# Designing a nanobody against a cupin

The target is a cupin from the Terrabacteria group, possibly one domain of the protein: MAHDTSPADRLRSEGLRPTTWGNGPGDVYWAHDHEYDKVIVVERGSIRFGVGREGAPADLAAGDRLELPAGTRHDAVVGSDGVACLEAHLPAGHLAALRILAAGEW

The starting nanobody, numbered sequentially along its chain: QVQLVESGGGLVQAGGSLRLSCAVSGRTVSRFAMGWFRQAPGKEREFVAGISNSGGTIYVADSAKGRFTISRDNAKNSVYLQMDSLKPEDTALYYCAANDLGVPQHYDLEEEYDYWGQGTQVTVSS

Modelled complex:
């Protein structure tokens, strides 16, 4: 069942402060990590993350969510129609694990 | 060890054209999103145009839209700014800049760029 509440409002209801970013087809974010926990939700388009030391693929489309605990190596390639994402940060340790959640799972 | 070297500046009459080049060394240019900024005497440096590392995203400042085109040539490890229909107010020192994360969140913010060239002078006479 699809939610009536926007993804940004849903993140705010969790106590998060989402910001937006987006890029065009084929744009690349090189591998890096952060000292904070990170939540990413795709609003529009698609993006493929490579996650962890082995670069395990995480393909996200509209409504999908990625939870990245602090220190998790990740890279990304923007899909063929571009992407718009919401991103929120948490202090390290608030996310228990790396999780990839489809739109209906959160 | 990453270096950016601008060239192609000069004196040109209003209505004329110039093509600026930014040669990148120390790393393949395909790693970087690239931006062009300019600074006229007595003014703050301002954004002109930017292009993502893949070329999938291009931004051009309103003052340059329709007149300036940013492009990349990975085989020559370079980025270009084609400037057409030049006006005296385009007179400035033009800098190229590179973002090492791959793409910036905000192409027009100087703090998003990790490497900067020394600039090339463009002077447009009336």
């Amino acid at each position: 069942m699809a939610h009536d509440t926007s993804p940004a409002d849903r993140l705010r209801s969790e106590g998060l402060r989402p910001t937006t970013w987006g890029n065009g087809p084929g744009d690349v974010y090189w591998a890096h990590d952060h000292e904070y926990d990170k939540v990413i939700v795709v609003e529009r388009g698609s993006i493929r993350f490579g996650v962890g030391r082995e670069g395990a693929p995480a393909d996200l489309a509209a409504g999908d969510r990625l939870e990245l605990p602090a220190g998790t190596r990740h890279d990304a390639v923007v899909g063929s129609d571009g992407v718009a994402c919401l991103e929120a940060h948490l202090p390290a340790g608030h996310l228990a694990a790396l999780r990839i959640l489809a739109a209906g799972e959160w | 060890q990453v270096q950016l070297v601008e060239s192609g500046g000069g004196l040109v009459q209003a209505g004329g054209s110039l093509r600026l080049s930014c040669a990148v060394s120390g790393r393949t240019v395909s790693r970087f999103a690239m931006g062009w900024f300019r600074q006229a005497p007595g003014k703050e440096r301002e954004f002109v145009a930017g292009i993502s590392n893949s070329g999938g995203t291009i931004y051009v400042a309103d003052s340059a839209k329709g007149r300036f085109t940013i492009s990349r040539d990975n085989a020559k490890n370079s980025v270009y700014l084609q400037m057409d229909s030049l006006k005296p107010e385009d007179t400035a020192l033009y800098y190229c800049a590179a973002n090492d994360l791959g793409v910036p969140q905000h192409y027009d913010l100087e703090e998003e760029y990790d490497y900067w060239g020394q600039g090339t002078q463009v002077t447009v006479s009336s």

All structures here are predicted, and every effect on binding is judged from those models rather than measured.

## CDR2 and the target's G24–V28 stretch

What happens when the nanobody's S54, in CDR2, loses its side chain through S54G? The variant ranks lower than the starting design, which remains the parent. S54 hydrogen-bonds to the target's D27 and to the backbone of P25 and D27, and lies against G26. With glycine, no reliable complex is predicted. Removing the hydroxyl and loosening the loop probably both cost something.

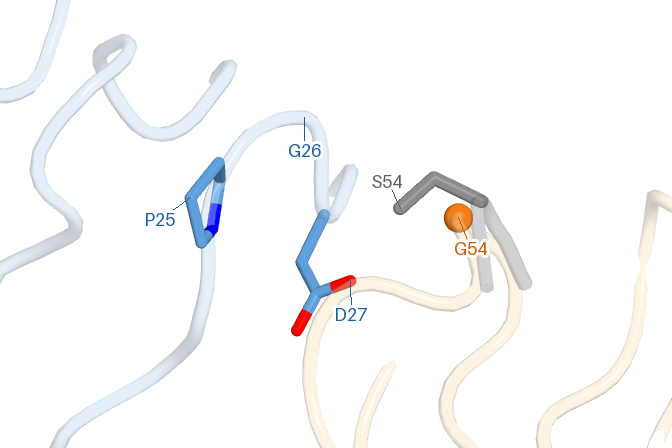
S54G is shown near the target's P25, G26 and D27, with the old side chain in gray, the new one in orange and target residues in blue. Here and below, any dashes link polar atoms that lie close in one sampled model; some don't hold up in repeat predictions, and the text doesn't count them.

How does the design respond to S52F, in the same loop? Predicted affinity falls, and the parent stays. The binder's S52 hydrogen-bonds to the target's D27, whereas the phenylalanine variant has no dependable docked structure. A large nonpolar ring offers a carboxylate no hydrogen bond and may not fit here.

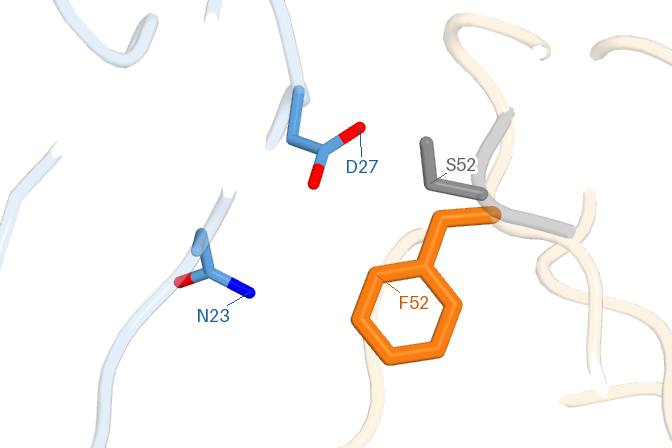
S52F is shown with the target's N23 and D27.

What does a side chain do at CDR2 position 56, with G56T? This design ranks higher and becomes the parent. Glycine reaches the target's D27 only through its backbone. Threonine hydrogen-bonds to D27 and to the backbone of P25, and rests against that proline. Elsewhere, the binder's S54 loses its bond to the D27 backbone, while Q105 in CDR3 gains packing on the target's W21 and a hydrogen bond to E87. The benefit may therefore be partly local and partly a shift in how the nanobody sits.

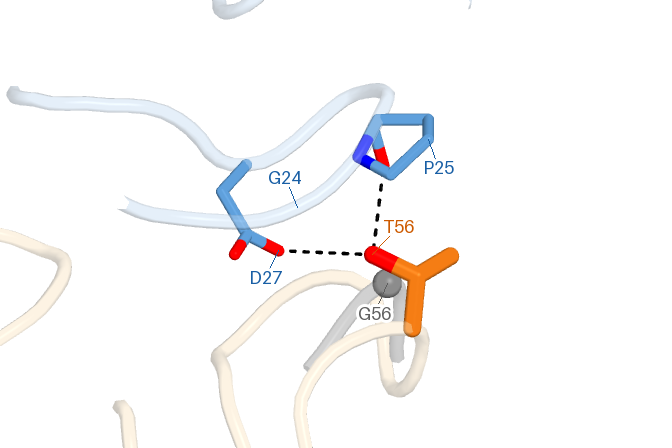
G56T is shown with the target's G24, P25 and D27.

What follows when N53I puts a hydrocarbon side chain into CDR2? The predicted effect is negative, so the substitution is dropped. The binder's N53 hydrogen-bonds to the backbone of the target's V28, a strand residue. Isoleucine's side chain cannot do that, and the variant gives no trustworthy pose. An exposed backbone group seems to call for a polar partner, even when it belongs to a valine.

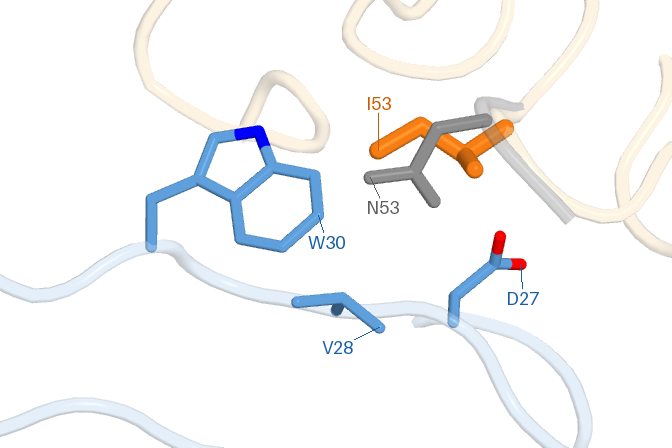
N53I is shown with the target's D27, V28 and W30.

How do A33G in CDR1 and S52G in CDR2 fare together? The pair is expected to make a stronger binder, and both enter the parent. Binder position 33 has no consistent target contact before or after. Position 52 gives up its hydrogen bond to the target's D27 and now only grazes it, and the binder's T56 also loses its bond to D27. In exchange, N53 packs against the target's V28, and S54 gains hydrogen bonds with D27 involving the backbone of each. Smaller residues may let CDR2 settle closer, but this round cannot divide the credit.

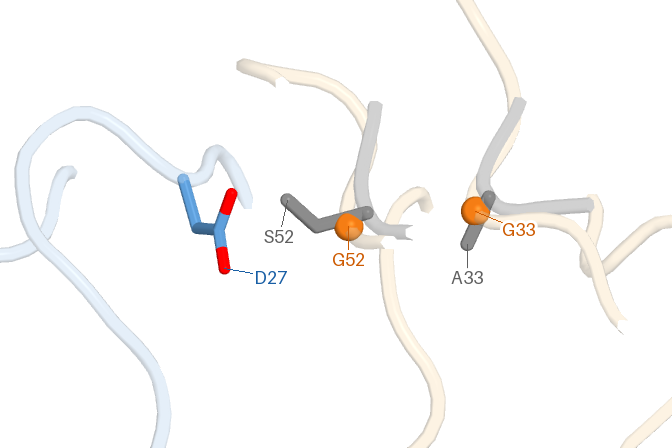
S52G and A33G are shown with the target's D27.

## CDR3 and CDR2 along the target's N23–H32 stretch

What is the effect of P104A in CDR3? The variant ranks lower and is set aside. Proline and alanine each make a backbone hydrogen bond to the target's N23, so the direct contact survives. However, the binder's Y107 stops packing on N23, and S54 stops packing on the target's D27. Proline's rigid ring probably helps by holding the loop in shape.

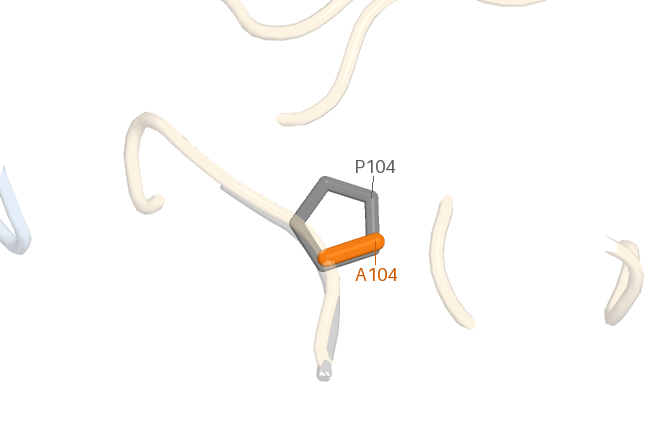
P104A is shown with no target residue close enough to be drawn.

What comes of combining N53S in CDR2 with L101D in CDR3? Predicted affinity falls steeply, and neither is kept. Position 53 trades its hydrogen bond and packing with the target's V28 for a backbone bond to D27. Position 101 keeps its backbone pairing with the target's W30 but no longer packs on H32. The binder's V103 gains a backbone pairing with V28, while S54 loses its packing on G26 and D27 and its bond to the D27 backbone. Shortening one side chain and charging a nonpolar one could each hurt, and their shares are unknown.

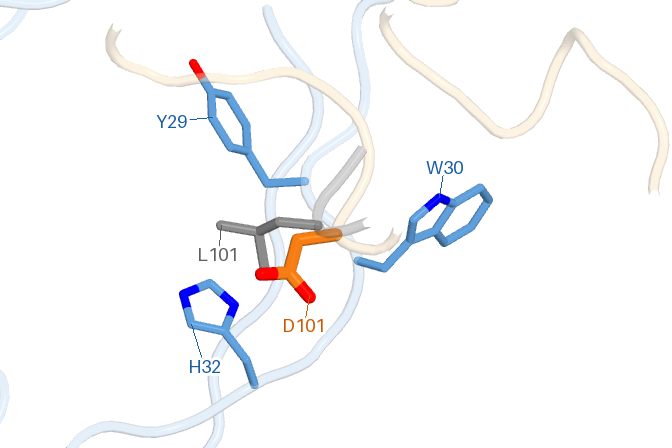
L101D is shown with the target's Y29, W30 and H32.

## Positions in CDR2 and CDR1

What changes when T57S removes a methyl group from CDR2? The ranking is about the same, and the parent keeps threonine. Serine preserves the hydrogen bonds to the target's N23, D27 and G24 backbone, losing only the packing against N23. The methyl group appears to add little.

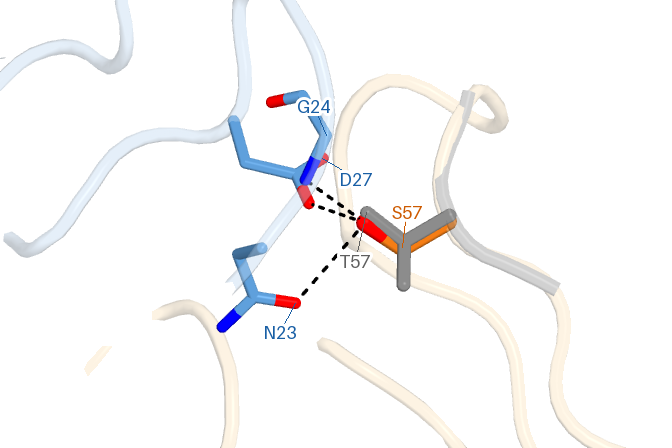
T57S is shown with the target's N23, G24 and D27.

How does T56I fare at the CDR2 position beside the target's P25? Predicted affinity rises, making this the new parent. Threonine packs on P25 and hydrogen-bonds to its backbone, while isoleucine only brushes it. The binder's N53 gains a backbone bond to the target's D27, but S54 loses its bond to the D27 backbone and T57 its bond to N23. These contacts do not readily explain the gain. Threonine and isoleucine both branch at the beta carbon, so their advantage over glycine may lie in shaping the loop.

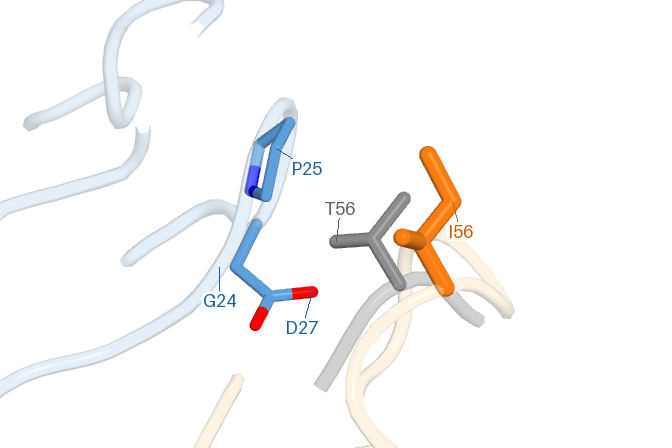
T56I is shown with the target's G24, P25 and D27.

What does T28S do in the nanobody's CDR1? The predicted effect is neutral, and it is not carried forward. Neither residue makes a lasting contact with the target, so this mild exchange has little to disturb.

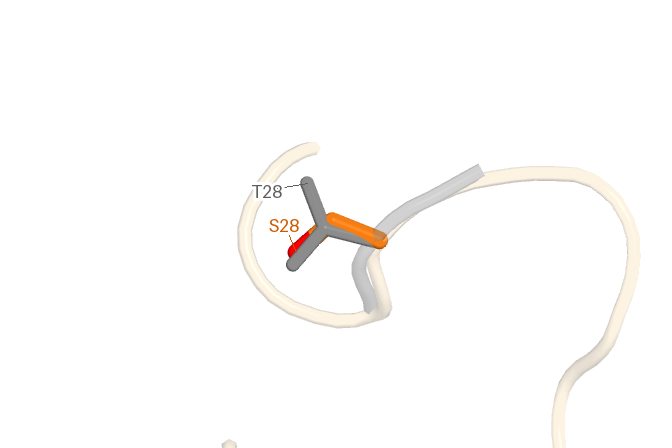
T28S is shown with no target residue close enough to be drawn.

## CDR3 beside the target's V28–W30

What results from G102P in CDR3? The variant ranks far lower, leaving the parent in place. The binder's G102 only skims the target's V28 and W30, yet with proline no convincing complex emerges. Proline restricts the backbone, removes its NH and adds bulk, any of which could upset the neighbouring L101 and V103. A residue with little contact can still matter greatly.

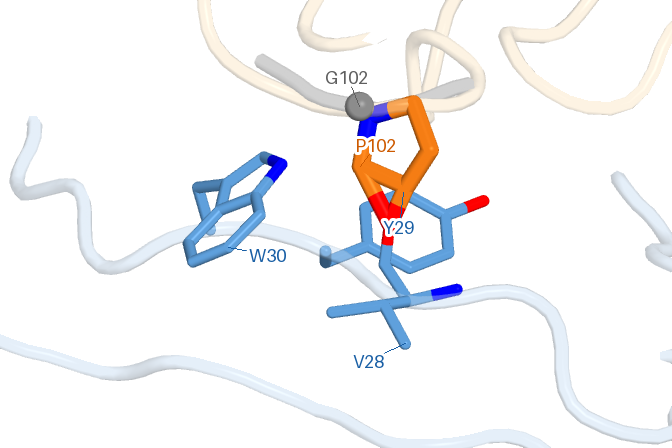
G102P is shown with the target's V28, Y29 and W30.

How does the next CDR3 position take V103R? The result is expected to be a much weaker binder and is discarded. Valine nestles against the target's N23, D27 and Y29, while the arginine variant has no reliable pose. Although D27 is acidic, a long, charged side chain seems poorly suited to this spot.

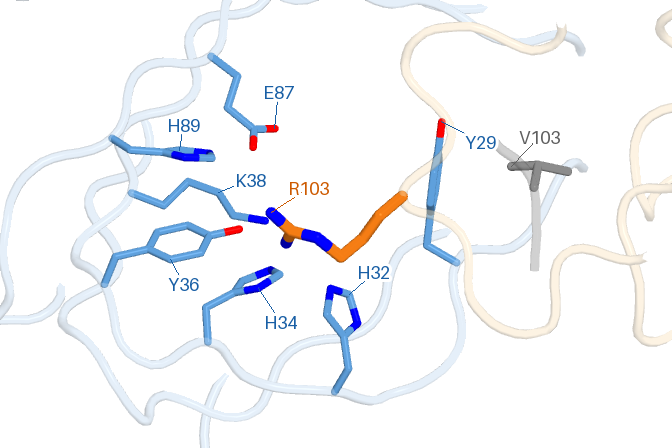
V103R, laid onto the earlier design's pose, is shown with target residues including Y29, H32, Y36 and E87.

And what about an aromatic ring there, with V103Y? Predicted affinity again drops sharply, so valine stays. No credible complex is modelled to replace valine's fit against the target's N23, D27 and Y29. Tyrosine is uncharged, so charge cannot explain both results. The simplest inference is that the site has room only for a compact side chain.

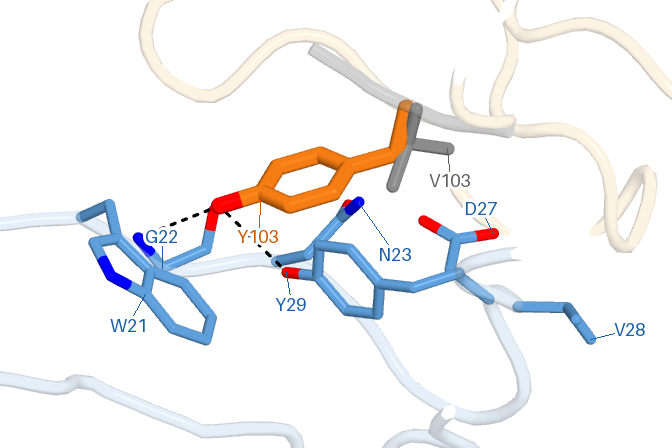
V103Y is shown with target residues including N23, D27 and Y29.

## CDR2 at the target's D27

What happens when G52S restores the original serine? The predicted effect is strongly negative, and glycine is retained. Serine regains its hydrogen bond to the target's D27. However, the binder's N53 loses its backbone bond to D27 and its packing on V28, and S54 loses its bond to the P25 backbone. This isolates position 52: in the present parent, glycine matters, probably by leaving its neighbours room, which also fits the phenylalanine result. The contribution of A33G remains unknown.

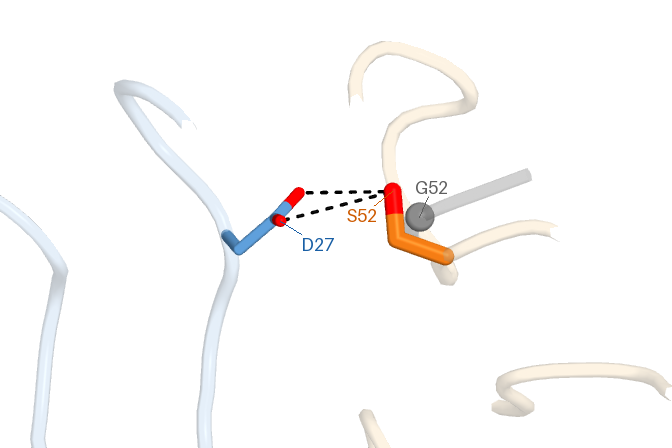
G52S is shown with the target's D27.

## CDR3 at the target's T20

How does H106F in CDR3 compare with the parent? It ranks lower and is not adopted. Histidine hydrogen-bonds to the backbone of the target's T20, a strand residue, whereas phenylalanine only leans against T20. The lost bond is one possible cause, and the larger ring is another.

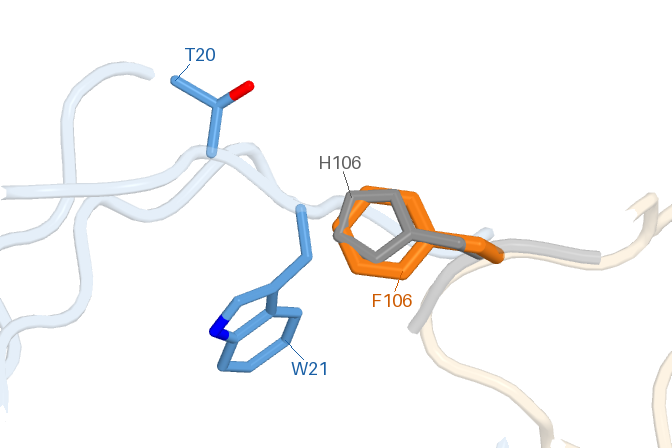
H106F is shown with the target's T20 and W21.

What about H106Y, which puts a hydroxyl on that ring? This too is expected to be a weaker binder, so histidine stays. Tyrosine does hydrogen-bond to the backbone of the target's T20, so the presence of that bond cannot explain the ranking. Histidine's smaller, more polar ring may simply fit better than either replacement.

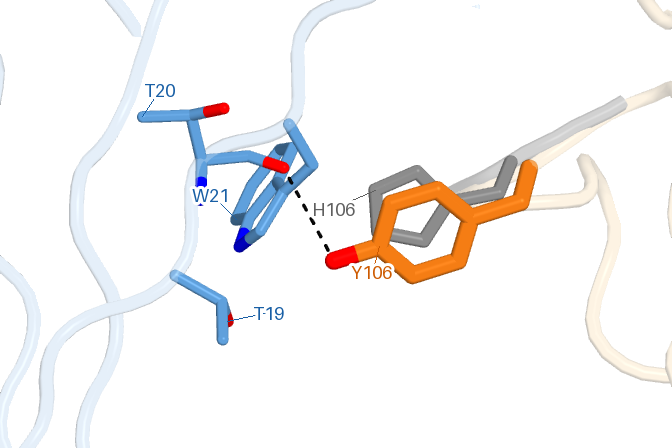
H106Y is shown with the target's T19, T20 and W21.

## What this cupin favors in a binder

The best design is the parent produced by T56I. It differs from the start by A33G, S52G and G56I, ranks far higher, and has a confidently predicted interface.

Its sequence is: QVQLVESGGGLVQAGGSLRLSCAVSGRTVSRFGMGWFRQAPGKEREFVAGIGNSGITIYVADSAKGRFTISRDNAKNSVYLQMDSLKPEDTALYYCAANDLGVPQHYDLEEEYDYWGQGTQVTVSS

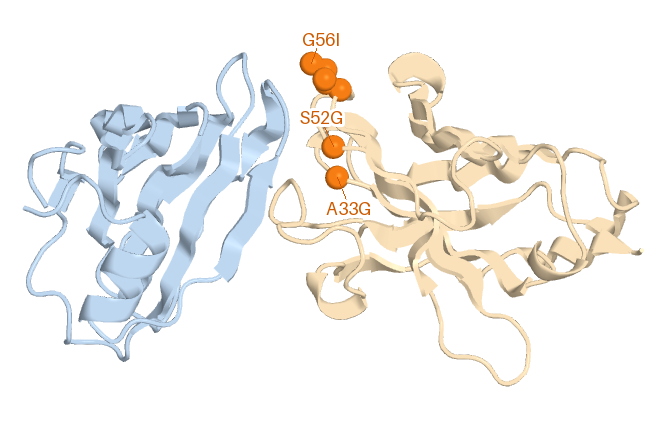
The whole final complex is shown with the target in pale blue, the binder in pale orange and the side chains that differ from the start as orange spheres.

Around the target's P25–V28, the predictions favor a CDR2 with polar side chains at N53 and S54, bonding to D27 and the nearby backbone. They favor glycine at binder position 52 and a branched residue at 56, where isoleucine ranks best. Position 57 accepts serine as well as threonine.

In CDR3, they favor glycine at 102, compact valine at 103 against the target's N23, D27 and Y29, proline at 104, and histidine at 106 beside the target's T20. The binder's L101 pairs with the backbone of the target's W30 and packs on H32, though it is never changed alone. Other modelled contacts go untested: the binder's R31 with W30, Q105 with W21 and E87, and Y107 with N23.

The predictions argue against adding a side chain at binder position 52, removing the polar groups at 53 or 54, or combining N53S with L101D. They also disfavor proline at 102, bulky residues at 103, alanine at 104 and larger rings at 106. Above all, they favor residues that let the whole loop fit, even at the price of an individual hydrogen bond.